A single tryptophan stands out in this binding site, on a strand beside a stretch rich in acidic side chains. The target is a bacterial VOC domain-containing protein, and the binder is a nanobody. Every structure and outcome here is computed, not measured.

Target sequence: MPRRVALVSLLVADYDEAIAFYVGKLGFSLVEDTDMGHGKRWVVVSPGGDGTQFLLARAVGEQAEAIGRQGGGRVWLFLHTDDFAGDHARMSQAGVRFLEEPRHEAYGTVVVFEDLSGNRWDLMQPKA

Starting nanobody: QVQLQESGGGSVQPGGSLTLSCAASGYTSGYYSSGWFRQAPGKENEGVAAIPYLISFTTYADSVKGRFTISRDNAKDTVYLRMNSLKPEDTAIYYCASRVRIRGGRWSADYWGQGTQVTVSS

In silico complex, binder last:
Amino acid sequence: MPRRVALVSLLVADYDEAIAFYVGKLGFSLVEDTDMGHGKRWVVVSPGGDGTQFLLARAVGEQAEAIGRQGGGRVWLFLHTDDFAGDHARMSQAGVRFLEEPRHEAYGTVVVFEDLSGNRWDLMQPKA
Amino acid sequence: QVQLQESGGGSVQPGGSLTLSCAASGYTSGYYSSGWFRQAPGKENEGVAAIPYLISFTTYADSVKGRFTISRDNAKDTVYLRMNSLKPEDTAIYYCASRVRIRGGRWSADYWGQGTQVTVSS
Repeated sequence: MPRRVALVSLLVADYDEAIAFYVGKLGFSLVEDTDMGHGKRWVVVSPGGDGTQFLLARAVGEQAEAIGRQGGGRVWLFLHTDDFAGDHARMSQAGVRFLEEPRHEAYGTVVVFEDLSGNRWDLMQPKA
Repeated sequence: QVQLQESGGGSVQPGGSLTLSCAASGYTSGYYSSGWFRQAPGKENEGVAAIPYLISFTTYADSVKGRFTISRDNAKDTVYLRMNSLKPEDTAIYYCASRVRIRGGRWSADYWGQGTQVTVSS
């Protein structure tokens, strides 16, 4: 059976603020949200394709220092799209912070944005 | 197009046991929580048992705790409900479900099977 990365944990301060961002602003779907007791929840969101999903993990203790710093200041995660103009416009209208104007490179159209915690992502539409 | 197919339903006497199976296919994102719901005649659909995909945290309705056990075989994409000490009150159509959410005691799901009948009577 081929290996794949099933989940990446995104450290967040608050579950509901994170859901509002990833579902409401980025357009991801809420796949799981299950109470586990003592305020802990198992929250999973998906970009909507066949691939890695994201666990929204509330940071505890020393983990709080990593919120927004999981990529060490580099672009950490790469979100592919087949509708760059549509997604860029929708995310901009929703208040997503883009760190640059879109770039039209030989490999595709790309732009860096920040998630709610300050981690950096590429939104990218590869050339066909 | 997620497809869920239940099996293992049937009739048993009070105190008996049954194991339901749910075979899953067609997942586009690969990893979903699973659960079982039931609907007895004249009653609303209710959550019975649920399990997230990657962790072993199981949740049960109070009426079945200690008698029912949910488990999952990810290699076979199959979820099981082992039902022991069955009572006439457990008579219902049992539905497999996936993308199960449980918030504040309320249960919901995105994908549903067609159901399998469980009847507990003398």

Numbering runs sequentially along each chain, with no antibody scheme. Every swap is in the binder, and each design is compared with the reference, the best so far, initially the starting nanobody.

## Tyrosine at 33

Ser33 in CDR1 hydrogen-bonds to the target's Glu32 and rests against it. What does Ser33 to Tyr do? The design ranks worse and has no reliable pose. The ring may be too bulky here.

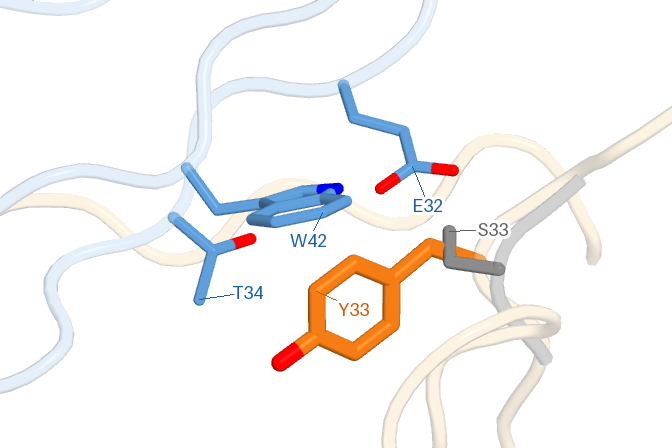
Ser33 to Tyr near target Glu32, Thr34 and Trp42, with the old side chain gray, the new orange and target residues blue. The close-ups each come from a single predicted structure, whose polar contacts are dashed; only those that persist from model to model count as bonds in the text.

## Alanine at 29

The binder's Ser29, in CDR1, hydrogen-bonds through its backbone to target Asp50. How does Ser29 to Ala fare? Predicted binding is about the same, and the reference stays. Alanine makes no consistent contact, so that bond seems to contribute little at this stage.

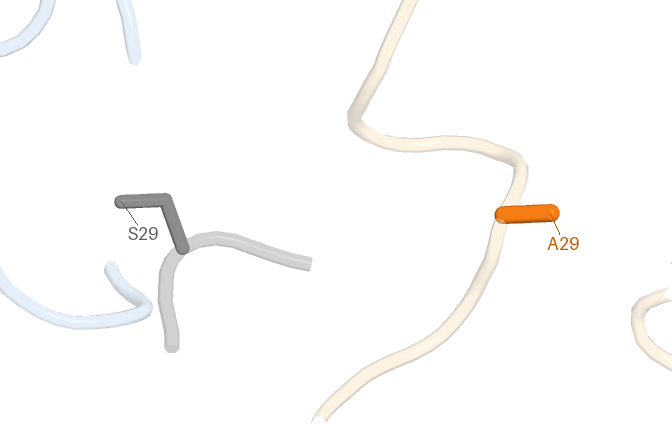
Ser29 to Ala, with the old binder overlaid on the new pose and no target residue near enough to draw.

## Isoleucine at 57

Phe57 in CDR2 lies against target Met36. Can Phe57 to Ile do the same job? The predicted loss is large, and no dependable pose emerges. Methionine often favors aromatic faces, which isoleucine lacks.

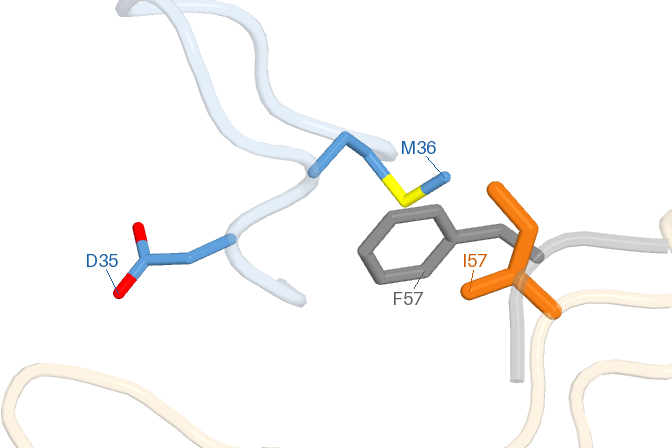
Phe57 to Ile near target Asp35 and Met36.

## Positions 28, 99 and 102

Thr28 in CDR1 grazes target Gly49 and Asp50. In CDR3, Arg99 leans on target Val31, while Ile102 pairs backbones with target Asp33 and Asp35 and rests on Thr34. What follows from Thr28 to Lys, Arg99 to Lys and Ile102 to Thr?

Predicted binding is weaker. Lys28 finds no lasting partner, Lys99 only brushes target Ser29 and Val31, and Thr102 keeps just the Asp33 pairing. The binder's Tyr53 gains contacts with target Leu7, Trp42 and Val44. A loosened CDR3 may outweigh these, though no swap can be singled out.

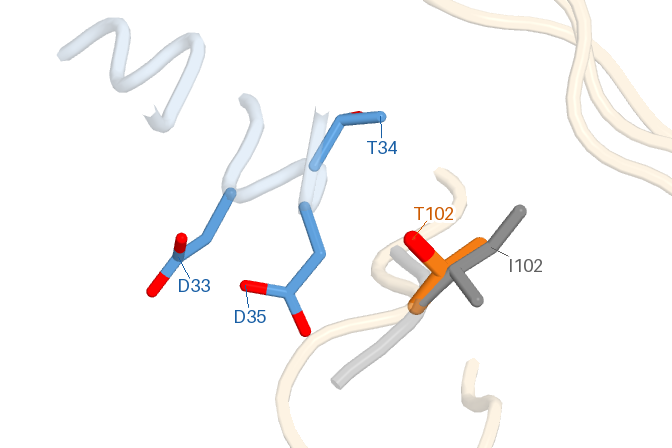
Ile102 to Thr near target Asp33, Thr34 and Asp35.

## Positions 28 and 52

Pro52 in CDR2 just reaches target Glu32 and Trp42, much as Thr28 skims Gly49 and Asp50. What about Thr28 to Lys with Pro52 to Tyr?

This design ranks better and becomes the reference. Tyr52 packs against target Glu32, Thr34 and Trp42 and hydrogen-bonds to Thr34, while Lys28 only grazes Asp50. The binder's Arg99 and Ile102 also gain hydrogen bonds, to target Leu30 and Thr34 respectively. The ring plausibly fills unused space, but its effect is not isolated.

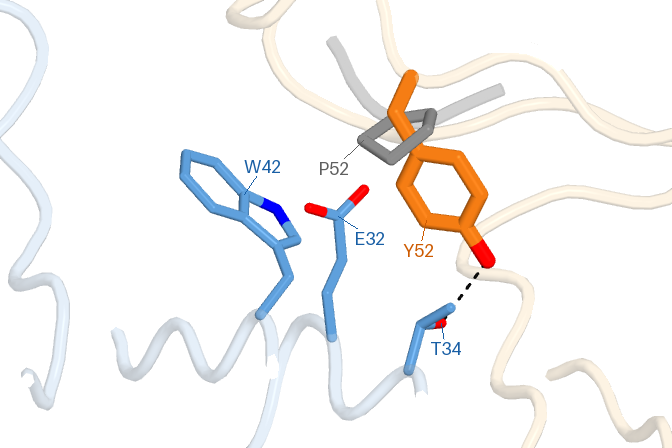
Pro52 to Tyr near target Glu32, Thr34 and Trp42.

## Positions 33 and 103

Ser33 now holds target Glu32 by backbone and side chain. Arg103 in CDR3 forms salt bridges with target Asp33 and Asp35 and lies against the like-charged Arg41. Where do Ser33 to Ala and Arg103 to His lead?

They bring a predicted loss. Ala33 keeps only the backbone bond, and His103 hydrogen-bonds to Asp35 but forms no salt bridges. Either swap could be responsible.

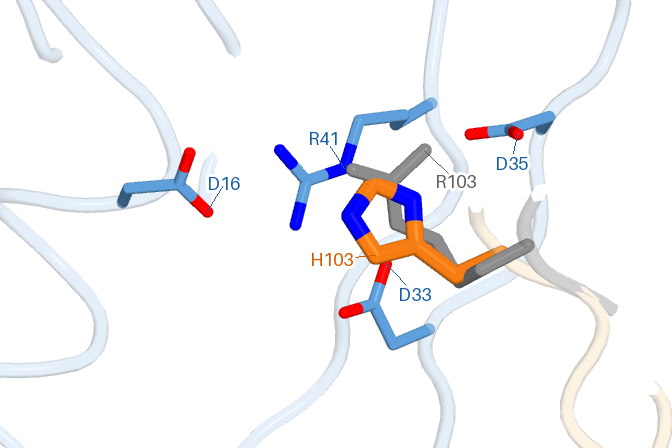
Arg103 to His near target Asp16, Asp33, Asp35 and Arg41.

## Threonine at 33

Given serine's hydrogen bonds to target Glu32, what does Ser33 to Thr change? Predicted binding is much weaker. Threonine still hydrogen-bonds to Glu32 but loses the backbone bond and packing. The binder's Leu54 also leaves target Trp42, and Arg103 stops packing against Asp35. A hydroxyl alone seems insufficient, and branching may disturb the fit.

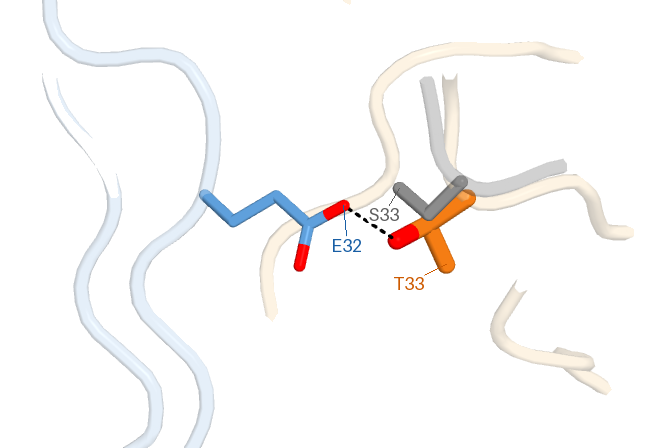
Ser33 to Thr beside target Glu32.

## Lysine at 103

Arg103 bridges target Asp33 and Asp35. How does Arg103 to Lys compare? It ranks far worse, with no trustworthy pose. Lysine keeps the charge, so arginine's flat, forked tip probably matters for spanning the aspartates.

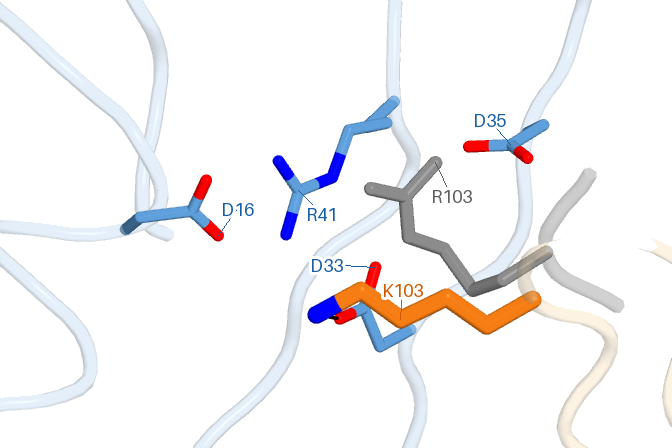
Arg103 to Lys near target Asp16, Asp33, Asp35 and Arg41.

## Serine at 57

Phe57 still covers target Met36. What happens with Phe57 to Ser? A large predicted loss follows, and the pose is uncertain. A small polar group presumably cannot replace the ring's surface.

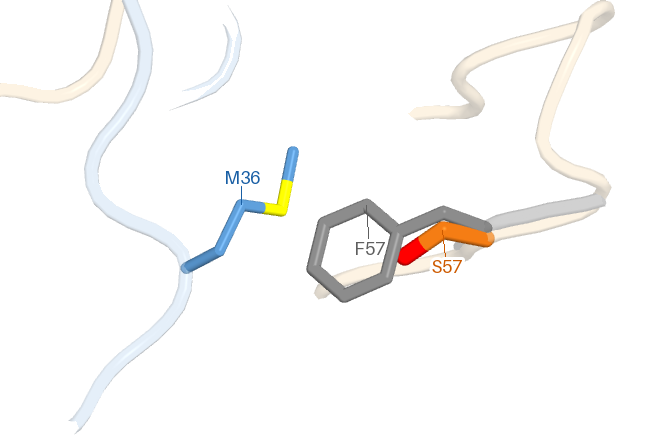
Phe57 to Ser beside target Met36.

## Positions 52 and 101

Tyr52 sits against target Glu32, Thr34 and Trp42. Arg101 in CDR3 hydrogen-bonds to the backbone of target Leu30 and touches Asp33. What comes of Tyr52 to Asp with Arg101 to Tyr?

The design ranks far worse and docks differently. Asp52 pairs with target Arg120, while Tyr101 meets target Arg97, Phe98, Leu99 and Glu114. Adding an acid and removing a positive charge probably suits the original acidic site poorly.

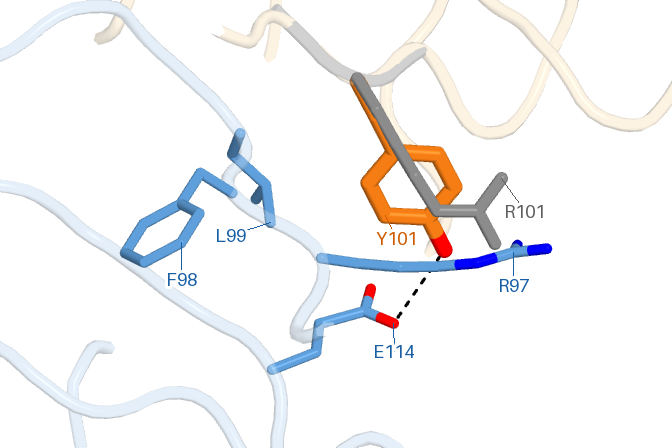
Arg101 to Tyr near target Arg97, Phe98, Leu99 and Glu114, with the old binder overlaid on the new pose.

## Proline at 57

With target Met36 as the ring's partner, what does Phe57 to Pro give? Predicted binding is far weaker, and no convincing pose appears. Like isoleucine and serine, proline offers no aromatic face, and it may also strain the backbone.

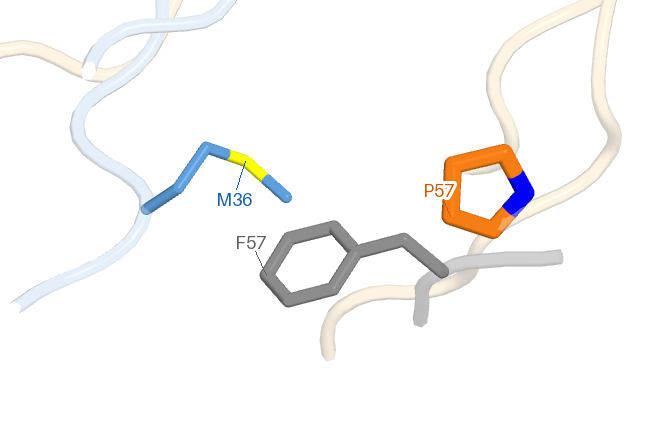
Phe57 to Pro beside target Met36.

## Tryptophan at 103

Arg103 supplies both packing and charge at target Asp33 and Asp35. How does Arg103 to Trp rank? Far worse. Tryptophan touches target Asp33, Asp35 and Arg41, but the salt bridges vanish, as does the binder's Gly104 backbone bond to Asp35. Arginine's charge and shape both seem to count.

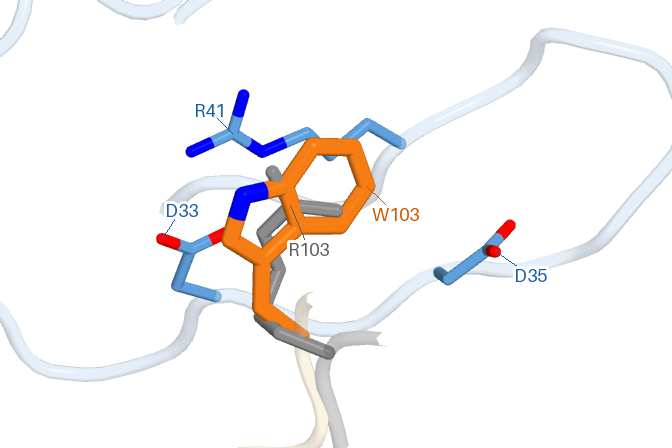
Arg103 to Trp near target Asp33, Asp35 and Arg41.

## Leucine at 33

Ser33 makes polar contacts with target Glu32. What is the effect of Ser33 to Leu? It gives a predicted loss. Leucine packs against target Glu32 and Thr34 without hydrogen bonds, and the binder's Tyr52 loses both partners while gaining a hydrogen bond to Trp42. Leucine may be crowding the tyrosine out.

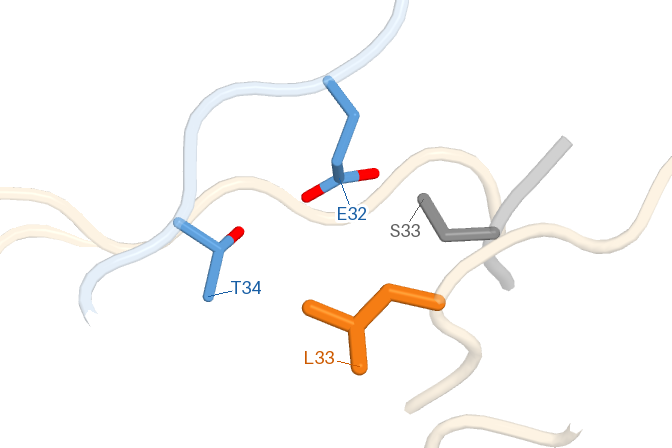
Ser33 to Leu near target Glu32 and Thr34.

## Positions 30, 101 and 107

The binder's Gly30 and Trp107 make no consistent contact, while Arg101 engages target Leu30 and Asp33. What do Gly30 to Asp, Arg101 to Lys and Trp107 to Tyr do together?

Predicted binding is stronger, making this the reference. Lys101 hydrogen-bonds to the backbone of target Leu30 and Val31 and packs against Leu30 and Glu32. Asp30 makes a backbone bond to target Gln53, the binder's Tyr32 gains contacts with target Ala6 and Glu32, and Tyr107 has no steady partner. Lysine may fit the strand better, but the credit cannot be divided.

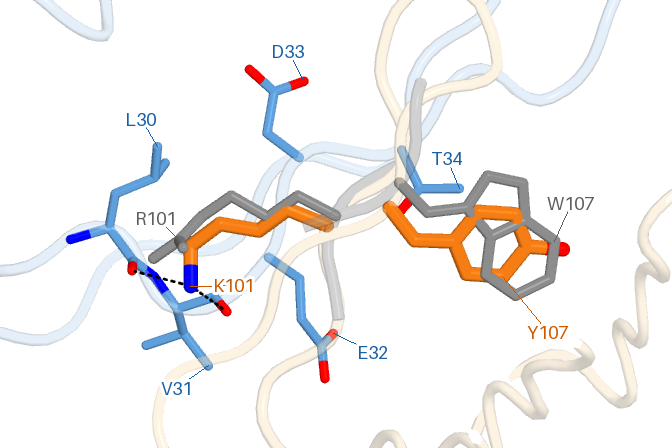
Arg101 to Lys and Trp107 to Tyr, shown with target Leu30 through Thr34.

## Asparagine at 27

Tyr27 in CDR1 hydrogen-bonds to the backbone of target Gly49 and Asp50 and rests on Asp50. What does Tyr27 to Asn bring?

It brings a predicted gain and becomes the reference. Asn27 keeps only the packing, but the binder's Lys28 and Ser29 gain backbone bonds to Asp50, and Ser29 another to target Gln53. Meanwhile the binder's Asp30 loses its bond to Gln53, Tyr32 its bond to Glu32, and Leu54 its contact with Trp42. The smaller residue may let CDR1 settle more favorably.

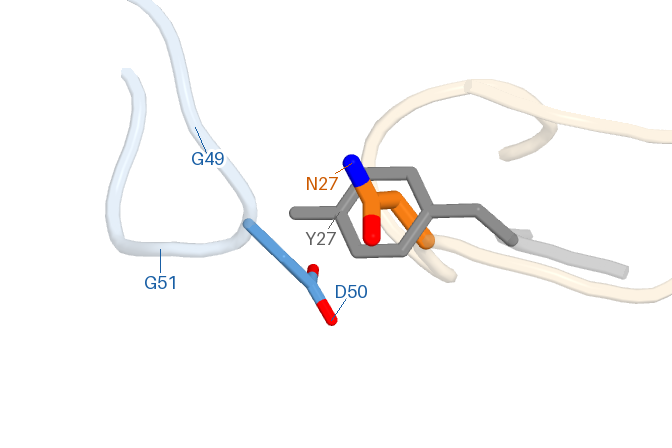
Tyr27 to Asn near target Gly49, Asp50 and Gly51.

## Positions 29, 55 and 104

The binder's Ser29 now holds target Asp50 and Gln53, Ile55 in CDR2 rests on target Trp42, and Gly104 in CDR3 bonds through its backbone to target Asp35. How do Ser29 to Arg, Ile55 to Tyr and Gly104 to Arg fare?

The design ranks far worse. Arg29 gives up serine's bonds and lies against the like-charged target Arg4. Tyr55 shifts to target Met36, while Arg104 keeps the backbone bond. The binder's Lys28, Tyr32 and Val100 lose contacts too. Repulsion may contribute, though the swaps are not separated.

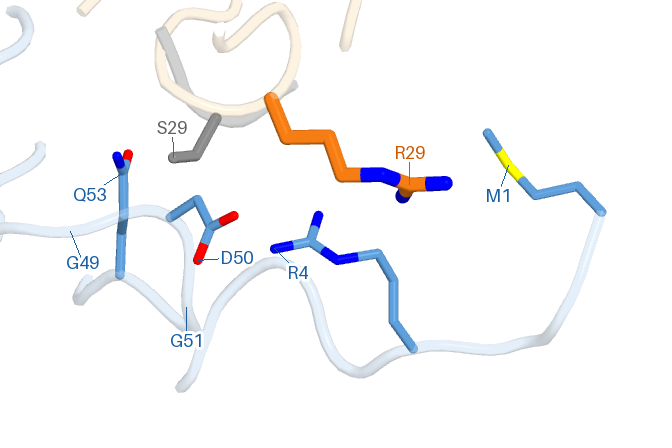
Ser29 to Arg near target Met1, Arg4, Gly49, Asp50, Gly51 and Gln53.

## What the target wants

The best design carries Tyr27 to Asn, Thr28 to Lys, Gly30 to Asp, Pro52 to Tyr, Arg101 to Lys and Trp107 to Tyr. It ranks far better than the start, with a confidently modelled interface.

Its sequence: QVQLQESGGGSVQPGGSLTLSCAASGNKSDYYSSGWFRQAPGKENEGVAAIYYLISFTTYADSVKGRFTISRDNAKDTVYLRMNSLKPEDTAIYYCASRVKIRGGRYSADYWGQGTQVTVSS

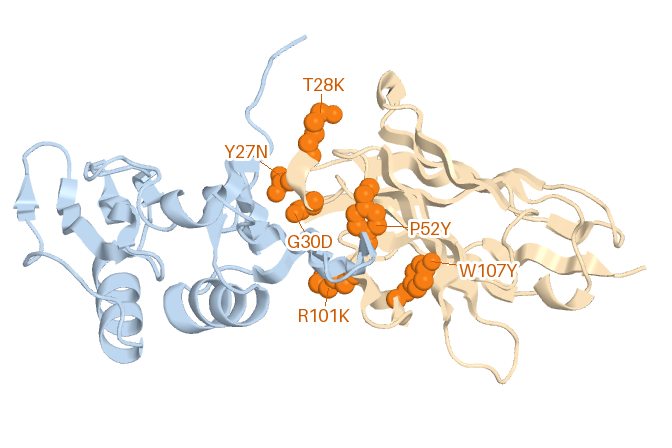
The final complex, with the target pale blue, the binder pale orange and changed side chains as orange spheres.

The predictions favor a CDR3 whose backbone pairs with target Asp33 through Asp35, using Ile102 and Gly104, with arginine at 103 bridging the aspartates. They also favor the binder's Phe57 on target Met36, its small, unbranched Ser33 at target Glu32, and Asn27, which appears to let CDR1 engage target Asp50 and Gln53. Tyr52 against target Trp42 and Lys101 along target Leu30 and Val31 look useful, though both arrive with other swaps.

The predictions argue against nonaromatic residues at 57, larger or branched ones at 33, and even lysine in place of Arg103. More tentatively, they discourage an acid at 52 and a positive charge facing target Arg4.